# Substitutions in an antibody Fv designed against UPF0235 protein DDW17_04230

The target was the bacterial UPF0235 protein DDW17_04230: MVKIALKVITNAKKREIKMEGSSLKIKLISSPGEGKANQELVNFLSSMFGVKKSEIKIIRGEKERKKLLSLPLDEEVFRRIIEKIQRLQ

The starting Fv, numbered sequentially along each chain, was: VH: QVQLQQSGAELAKPGASVNLSCKASGYTVTDLPAHWVKQRPGQGLEWIGYIWEIFDKISYNQQFKDKATLTADKSSSTAYMQLSRLTYEDSSVYYCAREVIIRDRVKIDDMVWGTGTTVTVSS VL: DVLMTQIPLSLPVSLGDQASISCRSSQNLDQSDNNNALEWYLQKPGQSPKLLIYKVSNRASGVPDRFSGSGSGTDFTLKISRVEAEDLGVYYCFQETKRSATFGSGTKLEIK

Modelled complex:
């Protein structure tokens, strides 16, 4: 299990993910309605990290731009995935 | 374990087009880029391009920009490459390769390769 | 367009020899968010390439410690401290950026 701090930006033209310090900045296409943006966020993370949607938990900030999430990954696995994504994005 | 299943050998005439496919099967951990690579007999590897569907990103080697067209279908986990306006120089083996990260592993550092598709351009 | 040049193109060795393979990129375009991601692959006859080294110097899983990578900027080196029969084949360096990727010209490691 890794816990990650996120900052979510909605209404983007394309999806983007970037590590900034110890937190993750994610751009999503959905409008800011929390239900739609949270669904897209979970779908996006599920696809990017190869984890089941049901295993992604929003621990804090469900209705806010800044969120804390739990992923069923080792921190080393998480970091390597982010490193590849950031290099190639 | 992840495997890449490439479409079968193609025989085509000069000026034609062929469509190659690369289907990921088994357990796929992450949505990372799918690459296409050319290798003529006895020659080195030439990177053609990659497609990264979730970011709507396609990148081409400039030498292949007018030769290859990359697409993908995420629902079937299949990447596609069309080669157009074929010439004898397009006769080659074409590999697909997919970057792979498996969530249940501590160490992740691999790229899975297909076994290749032979394209023969002949009159 | 980044070109990757390898030296030598052919490297004849005896088993037990040291081997050294060089890779030079035509450009060293540091991007603000990129780390060096130079990789080394081995392709044995009739097989697809297999990853040996990632991020310049890290051995991939199952790769013996007789393989080592080093370098920076435009110049990179793969060393094999004691060549074994299973090490024979063609070695490629590979660099991937957010814009493109390129394989080196290849180095055939073969018996004298």
């Amino acid at each position: 299990m890794v816990k990650i701090a996120l900052k979510v930006i909605t209404n983007a033209k394309k999806r983007e993910i970037k590590m900034e310090g110890s937190s993750l900045k994610i751009k999503l296409i959905s409008s800011p309605g929390e239900g739609k943006a949270n669904q897209e966020l979970v779908n996006f993370l599920s696809s990017m990290f190869g984890v089941k949607k049901s295993e992604i938990k929003i621990i804090r900030g469900e209705k806010e731009r800044k969120k804390l999430l739990s992923l069923p990954l080792d921190e080393e696995v998480f970091r390597r995935i982010i490193e590849k994504i950031q290099r190639l994005q | 374990q992840v495997q890449l299943q490439q479409s079968g050998a193609e025989l085509a005439k000069p000026g034609a087009s062929v469509n190659l496919s690369c289907k990921a099967s088994g357990y796929t951990v992450t949505d990372l880029p799918a690459h296409w690579v050319k290798q003529r007999p006895g020659q080195g590897l030439e990177w053609i391009g990659y497609i990264w569907e979730i970011f709507d990103k396609i990148s081409y080697n400039q030498q292949f920009k007018d030769k290859a067209t990359l697409t993908a279908d995420k629902s079937s986990s299949t990447a596609y490459m069309q080669l157009s306006r074929l010439t004898y120089e397009d006769s080659s083996v074409y590999y697909c390769a997919r970057e792979v990260i498996i969530r249940d592993r501590v160490k992740i550092d691999d790229m899975v390769w297909g076994t290749g598709t032979t394209v023969t351009v002949s009159s | 367009d980044v070109l990757m040049t390898q030296i030598p193109l052919s490297l004849p060795v005896s088993l037990g020899d040291q081997a050294s393979i060089s890779c030079r990129s035509s450009q060293n375009l540091d991007q603000s968010d990129n780390n060096n991601a130079l990789e080394w692959y081995l392709q044995k006859p009739g097989q697809s390439p297999k990853l040996l080294i990632y991020k310049v110097s890290n051995r991939a899983s199952g790769v013996p410690d007789r393989f080592s990578g080093s370098g920076s900027g435009t110049d990179f080196t793969l060393k094999i401290s004691r060549v074994e029969a299973e090490d024979l084949g063609v070695y490629y360096c590979f660099q991937e950026t957010k814009r493109s990727a390129t394989f080196g010209s290849g180095t055939k490691l073969e018996i004298k």

All structures, and the effects of all substitutions, were computed rather than measured.

## 1. Heavy-chain I101V + R105F + D110Q and light-chain T97V

The starting design was the first template. Its heavy-chain I101 packed against target I81, while R105 grazed target V77, D110 grazed target K84, and light-chain T97 brushed target R87 and L88.

The variant was predicted to weaken binding and was discarded. V101 and F105 preserved their predecessors' contacts, but Q110 touched nothing consistently, and light-chain V97 and K98 both left target L88. Loosening around that leucine may have contributed.

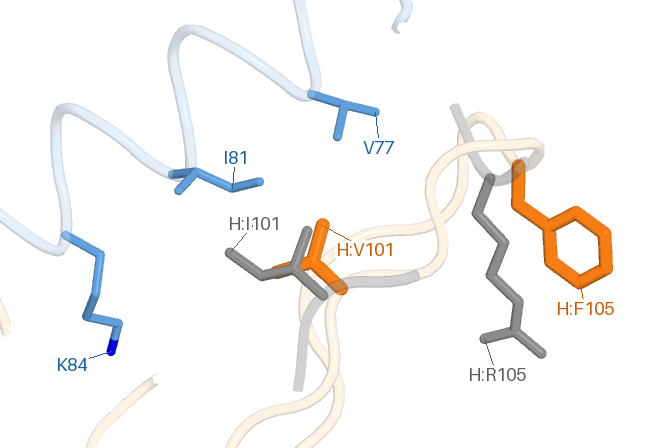
Heavy-chain I101V + R105F near target V77, I81 and K84, with old side chains gray, new ones orange and target residues blue. The close-ups each come from a single predicted structure, whose polar contacts are dashed; some don't hold up in repeat predictions, and the text doesn't count them.

## 2. Heavy-chain V29L + W52Y + F55L and light-chain N35I

In CDR-H2, heavy-chain W52 packed against target M48, I85, L88 and Q89, and F55 spanned target R15, E16, I17, F44, M48, I85 and Q89. Heavy-chain V29 only brushed target S47, and light-chain N35 target E83 and R87.

Predicted binding was reduced. Y52 and L55 both lost target M48, L55 also left target R15–I17 and F44, and L29 and I35 made no stable contact. Although heavy-chain Y50 gained target L88, shrinking both aromatics together probably left the hydrophobic patch underfilled.

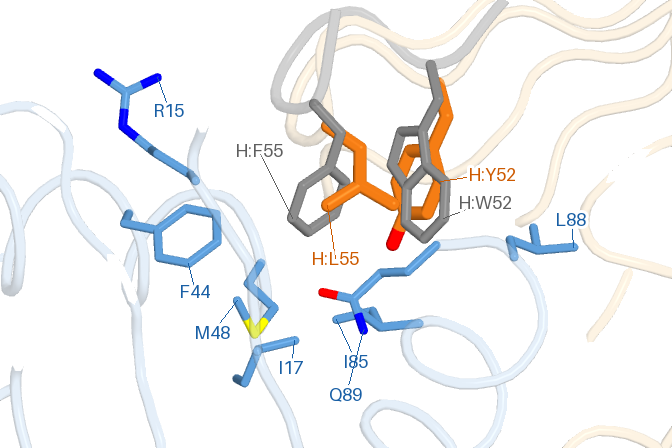
Heavy-chain F55L + W52Y beside target F44, M48, I85 and L88.

## 3. Heavy-chain I101G + I108D + D110I

Within CDR-H3, I101 rested on target I81, and I108 and D110 lay at the fringes of target R80 and K84, respectively.

This combination underperformed in silico. D108 formed a salt bridge with target R80 and light-chain K98 gained packing, but G101 and I110 had no lasting contacts. The new ion pair apparently could not compensate for uncovering target I81 and giving glycine's flexibility to the loop.

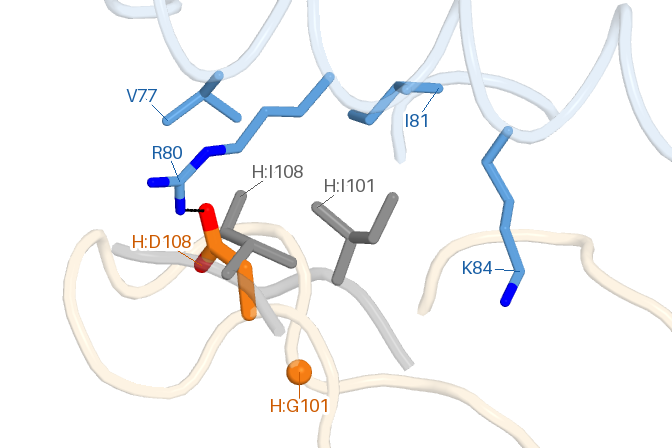
Heavy-chain I101G + I108D with target R80, I81 and K84.

## 4. Heavy-chain K57M + I101Y + R105F and light-chain E96A

Heavy-chain K57 hydrogen-bonded to the backbone of target L88, I101 packed on target I81, and R105 grazed target V77. Light-chain E96 formed a salt bridge with target R87 and touched target L88.

The set was predicted to be strongly deleterious. No reliable complex was obtained, so the cause is uncertain. Methionine cannot donate the lysine's hydrogen bond, and tyrosine may have been too bulky at 101.

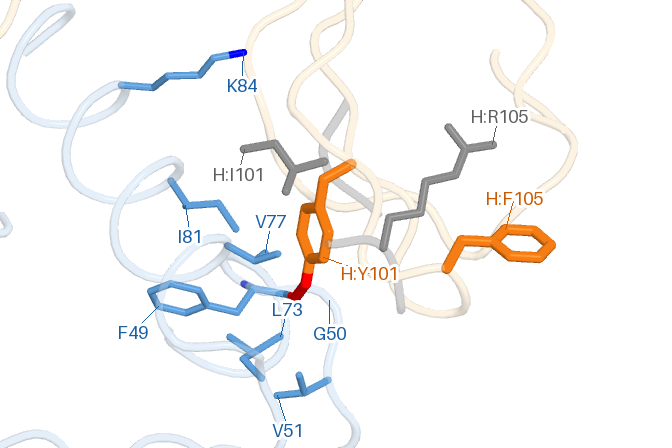
Heavy-chain I101Y + R105F near target F49, V77 and I81.

## 5. Heavy-chain E99W + R105I and light-chain A37E

Heavy-chain E99 was paired with target K84, R105 lightly touched target V77, and light-chain A37 packed against target R87.

The change was predicted to be roughly neutral, and the template was retained. W99 packed on target K84, while E37 formed salt bridges with target K84 and R87. I105 lacked a stable contact, and light-chain K98 left target L88. The acid gained on one chain may have offset the acid lost from the other.

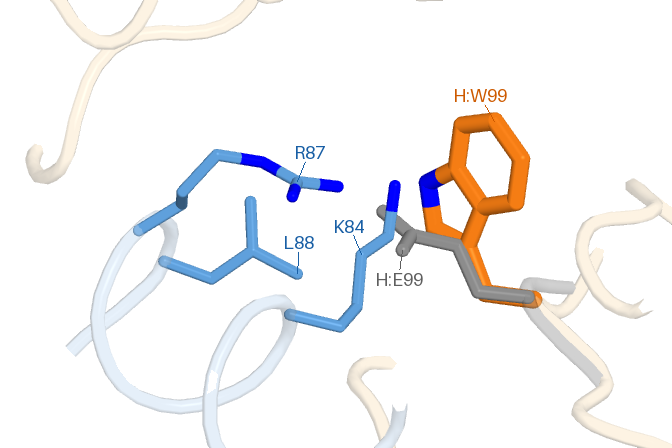
Heavy-chain E99W beside target K84, R87 and L88.

## 6. Heavy-chain F55I and light-chain N35K + A37L + E96D

Heavy-chain F55 bridged the target's R15–I17 segment and its helices. Light-chain A37 and E96 both engaged target R87, which N35 merely brushed.

The variant was predicted to impair binding. I55 retained only target R15 and F44, and neighbouring I54 lost target M48. D96 kept the salt bridge but left target L88, while K35 and L37 were disengaged. Isoleucine, which branches close to the backbone, may have reached poorly into the site at 55.

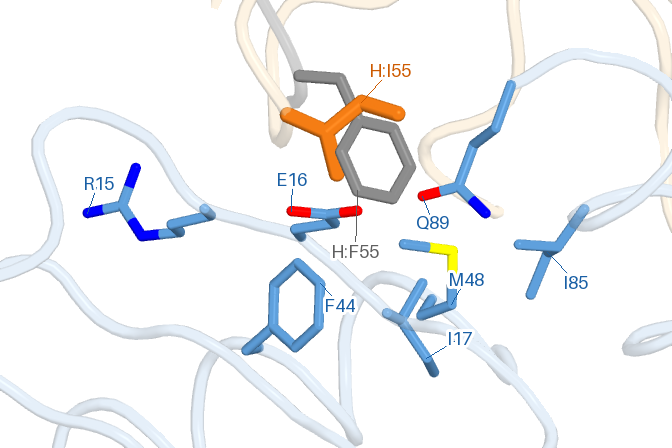
Heavy-chain F55I with target R15, I17, F44 and M48.

## 7. Heavy-chain L32V and light-chain Y54F

Both positions were peripheral: heavy-chain L32 grazed target K84 and I85, and light-chain framework residue Y54 grazed target R80.

The pair underperformed the template in silico. Neither replacement held a contact, and heavy-chain P33 lost target L88. L32 may have helped position CDR-H1, although the missing tyrosine hydroxyl could also have mattered.

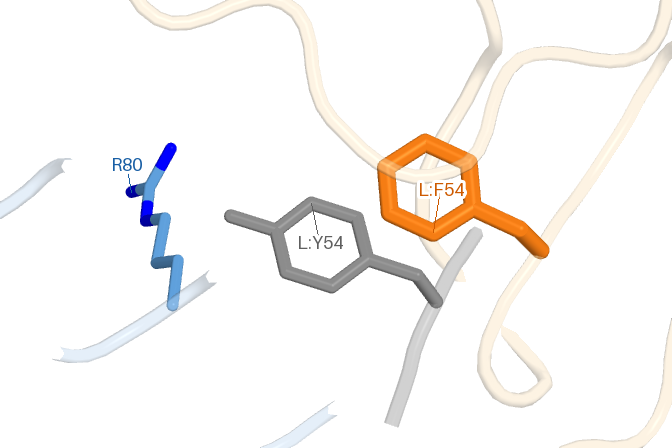
Light-chain Y54F next to target R80.

## 8. Heavy-chain K57F + K107D

K57 donated a hydrogen bond to the backbone of target L88, whereas K107 had no persistent partner.

Predicted binding fell sharply, and the Fv could not be placed with confidence. As in variant 4, position 57 had lost its donor, suggesting a preference for lysine near the end of the target helix. Neither variant isolated that substitution.

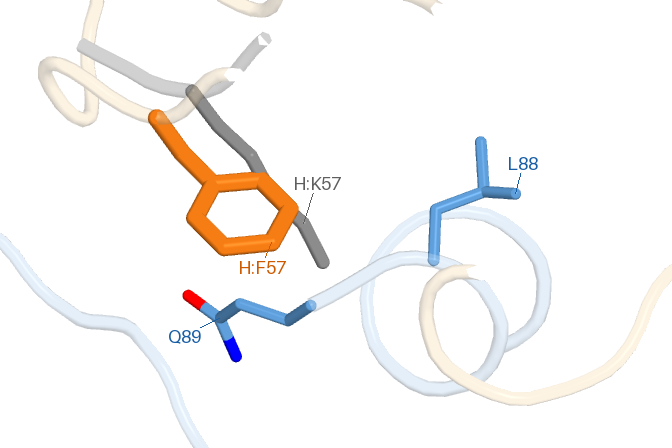
Heavy-chain K57F near target L88 and Q89.

## 9. Heavy-chain I102V + R103V

In CDR-H3, I102 made no regular target contact, and R103 packed against target V51.

These substitutions were predicted to be beneficial, and the variant became the template. V102 packed on target V77, while V103 had no stable contact. Smaller side chains may have let the loop settle against the helix, and removing a positive charge may have suited this arginine- and lysine-rich face.

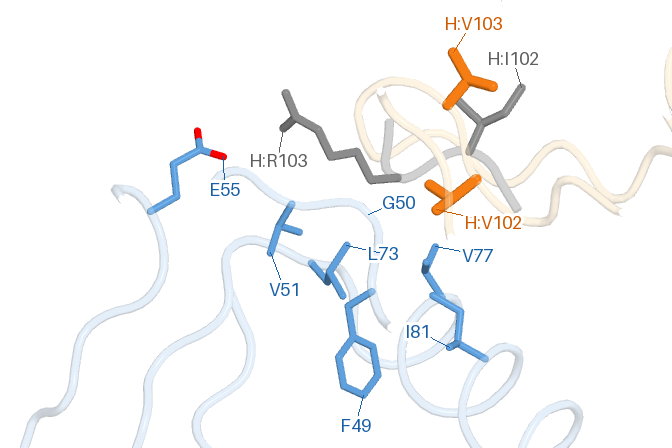
Heavy-chain I102V + R103V near target F49, V51, V77 and I81.

## 10. Heavy-chain D31E + I101R + K107L and light-chain N36W

In the new template, heavy-chain D31 packed on target S47 and shared a backbone hydrogen bond with it. I101 contacted target I81 and K84, and K107 paired with target E76 and lay against target R80. Light-chain N36 brushed target R87.

Binding was predicted to weaken. L107 and W36 packed against the target helix, but the hydrogen bond and salt bridge disappeared, and heavy-chain T30 left target F49 and I81. R101 also sat close to target K84, where repulsion probably added to the cost.

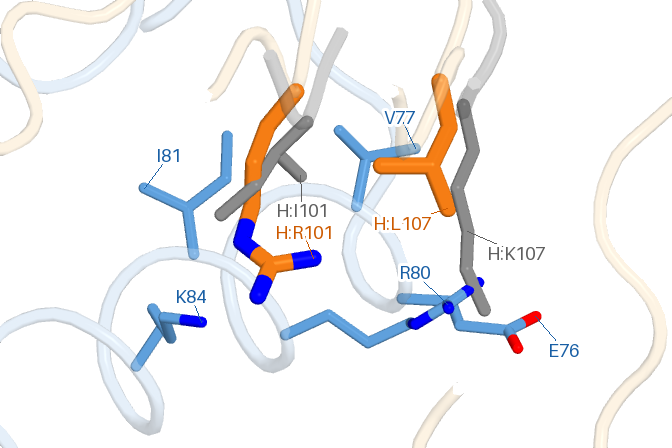
Heavy-chain I101R + K107L with target E76, R80, I81 and K84.

## 11. Heavy-chain F55L + D104T and light-chain E96L + R99G

Heavy-chain F55 still stretched from target R15–I17 to I85 and Q89. Light-chain E96 formed a salt bridge with target K84, a backbone hydrogen bond with target R87 and packing with target L88. Heavy-chain D104 and light-chain R99 had no steady partners.

Predicted binding improved, and the whole set was carried forward. The Fv shifted: L96 packed on target R87 and L88, G99 formed backbone hydrogen bonds with both, and heavy-chain Y50 and E99 closed on target L88. L55 kept target R15–I17, F44 and M48, while T104 remained free. Better enclosure of the helix end plausibly outweighed the lost salt bridges. Unlike in variant 2, L55 had W52 beside it.

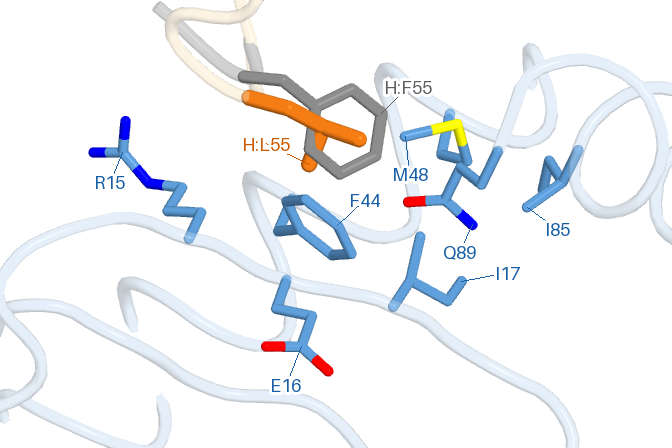
Heavy-chain F55L with target R15, E16, I17, F44 and M48.

## 12. Heavy-chain T30Y + W52Y

T30 in CDR-H1 rested against target F49, and W52 covered target M48, I85, L88 and Q89.

The variant was predicted to be deleterious despite new contacts. Y30 extended to target V77 and I81, and heavy-chain K107 paired with target D74. However, Y52 lost target M48 and Q89, as in variant 2, and heavy-chain E99 left target L88. Tyrosine's single ring seemed too small to replace the indole.

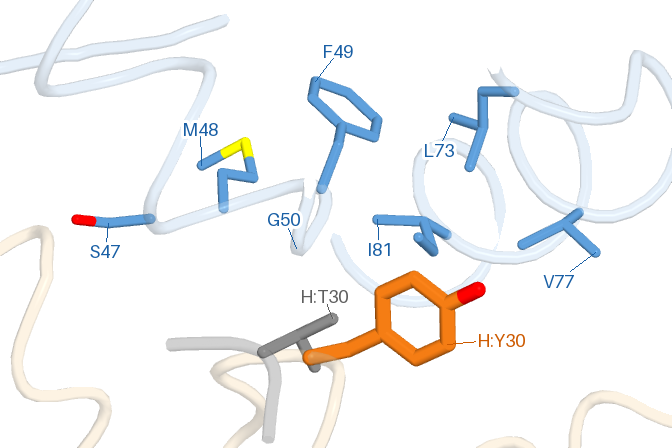
Heavy-chain T30Y near target F49, V77 and I81.

## 13. Heavy-chain W52I + L55Q and light-chain N35Q

Heavy-chain W52 and L55 together covered the patch around target F44, M48 and I85. Light-chain N35 now packed on target E83 and hydrogen-bonded to its backbone.

This variant underperformed severely in silico and yielded no dependable binding geometry. A smaller residue at 52 and a polar one at 55 probably dismantled the hydrophobic core of the interface.

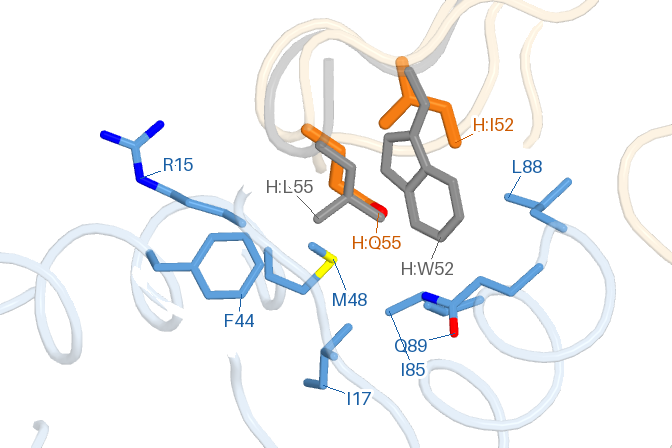
Heavy-chain L55Q + W52I beside target F44, M48, I85 and L88.

## 14. Heavy-chain W52P and light-chain D33V + Y54N + L96K

Heavy-chain W52 and light-chain L96 both packed against target L88, with L96 also touching target R87. Light-chain Y54 lay on target R80, and D33 grazed target Q86.

The substitutions were predicted to impair binding greatly, leaving no trustworthy model of the complex. Proline would remove the indole and could distort CDR-H2, while K96 would bring a positive charge toward target R87.

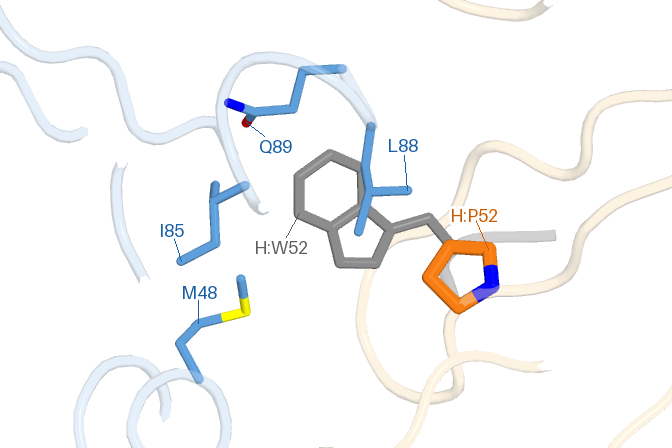
Heavy-chain W52P with target M48, I85, L88 and Q89.

## 15. Heavy-chain I101V and light-chain D33N + N35I

Heavy-chain I101 packed on target I81 and K84. In CDR-L1, D33 brushed target Q86, and N35 held target E83 through packing and a hydrogen bond.

The variant outperformed the template in silico and replaced it. V101 added target R80, I35 packed on target E83 and Q86, and heavy-chain T30 gained target M48; N33 had no lasting contact. Broader packing may have outweighed lost hydrogen bonds. Because I101V and N35I had appeared in the weaker variants 1 and 2, any benefit probably depended on context.

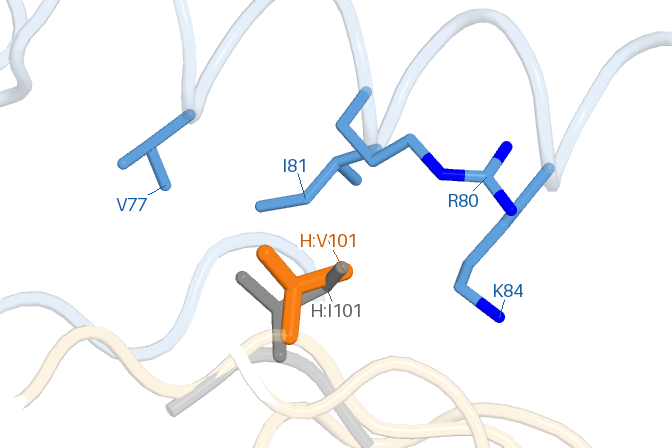
Heavy-chain I101V beside target R80, I81 and K84.

## 16. Heavy-chain I108V and light-chain I35G + G99L

Heavy-chain I108 packed against target E76, and light-chain I35 against target E83 and Q86. Light-chain G99 by now only grazed target L88 and Q89.

Predicted binding was reduced. V108 merely brushed target R80, G35 and L99 made no stable contact, and heavy-chain W52 lost target Q89. Packing gained elsewhere apparently did not make up for these losses along the helix.

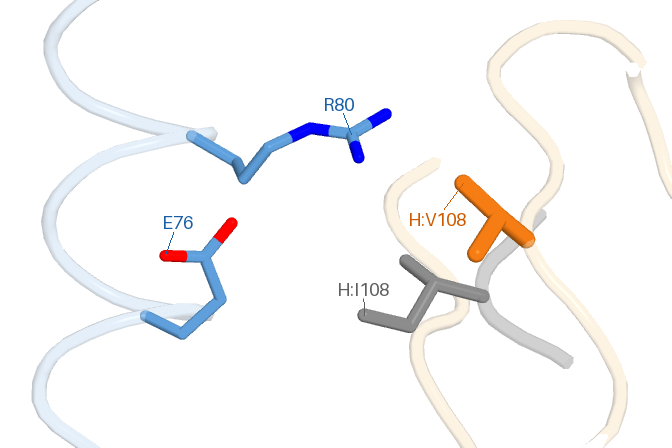
Heavy-chain I108V near target E76 and R80.

## 17. Heavy-chain I54G + K107Q

I54 in CDR-H2 packed on target F44, while K107 had no consistent partner in this template.

The pair was predicted to weaken binding markedly. Q107 remained free, and G54 only skimmed target R15 and F44. Heavy-chain T30, L55 and D56 also lost contacts, with target M48, R15 and K14, respectively. Glycine at 54 was the likelier cause, removing a hydrophobic support and loosening the loop.

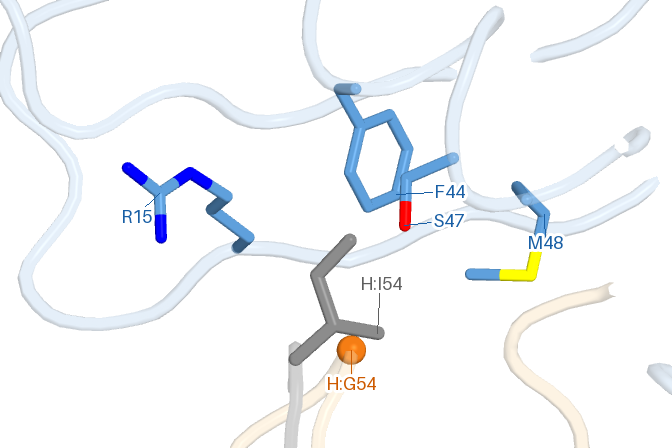
Heavy-chain I54G with target R15, F44 and M48.

## 18. Heavy-chain L55E and light-chain Y54D

Heavy-chain L55 packed against target R15, E16, I17 and F44, and light-chain Y54 against target R80.

A large loss of binding was predicted. E55 hydrogen-bonded to the backbone of target I17, and D54 formed a salt bridge with target R80, but E55 left target R15 and F44. Placing a carboxylate in a hydrophobic site, next to target E16, probably cost more than these polar contacts returned.

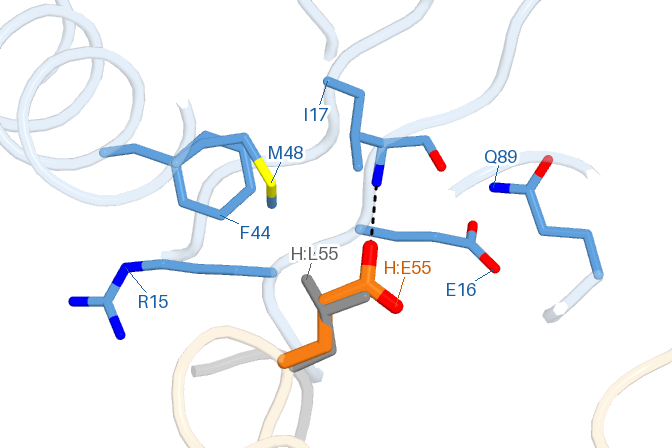
Heavy-chain L55E beside target R15, E16, I17 and F44.

## The resulting design and the target's preferences

Variant 15 was the best overall, with a confidently modelled interface and much stronger predicted binding than the starting Fv. It carried heavy-chain F55L + I101V + I102V + R103V + D104T and light-chain D33N + N35I + E96L + R99G.

Its sequence was: VH: QVQLQQSGAELAKPGASVNLSCKASGYTVTDLPAHWVKQRPGQGLEWIGYIWEILDKISYNQQFKDKATLTADKSSSTAYMQLSRLTYEDSSVYYCAREVVVVTRVKIDDMVWGTGTTVTVSS VL: DVLMTQIPLSLPVSLGDQASISCRSSQNLDQSNNINALEWYLQKPGQSPKLLIYKVSNRASGVPDRFSGSGSGTDFTLKISRVEAEDLGVYYCFQLTKGSATFGSGTKLEIK

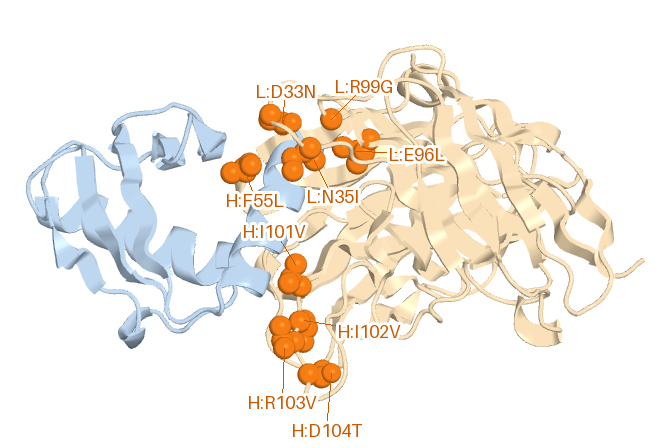
The final complex, with the target pale blue, the binder pale orange and side chains that differ from the start as orange spheres.

Although no substitution was tested alone, the predictions favored hydrophobic coverage of target I17, F44, M48, I85 and L88 by heavy-chain W52, I54 and leucine or phenylalanine at 55. Along the target's last helix, they favored aliphatic residues: valine at heavy-chain 101 and 103 against target I81 and V77, light-chain I35 against target E83 and Q86, and light-chain L96, with G99 nearby, against target R87 and L88. Acids complemented the target's basic R80, K84 and R87, as heavy-chain E99 and D110 and light-chain E39 did in the final model.

The predictions argued against replacing heavy-chain W52 or K57, glycine at heavy-chain 54 or 101, polar residues at heavy-chain 55, and added positive charge near target K84 and R87. New salt bridges did not improve predicted binding when they came at the expense of hydrophobic packing.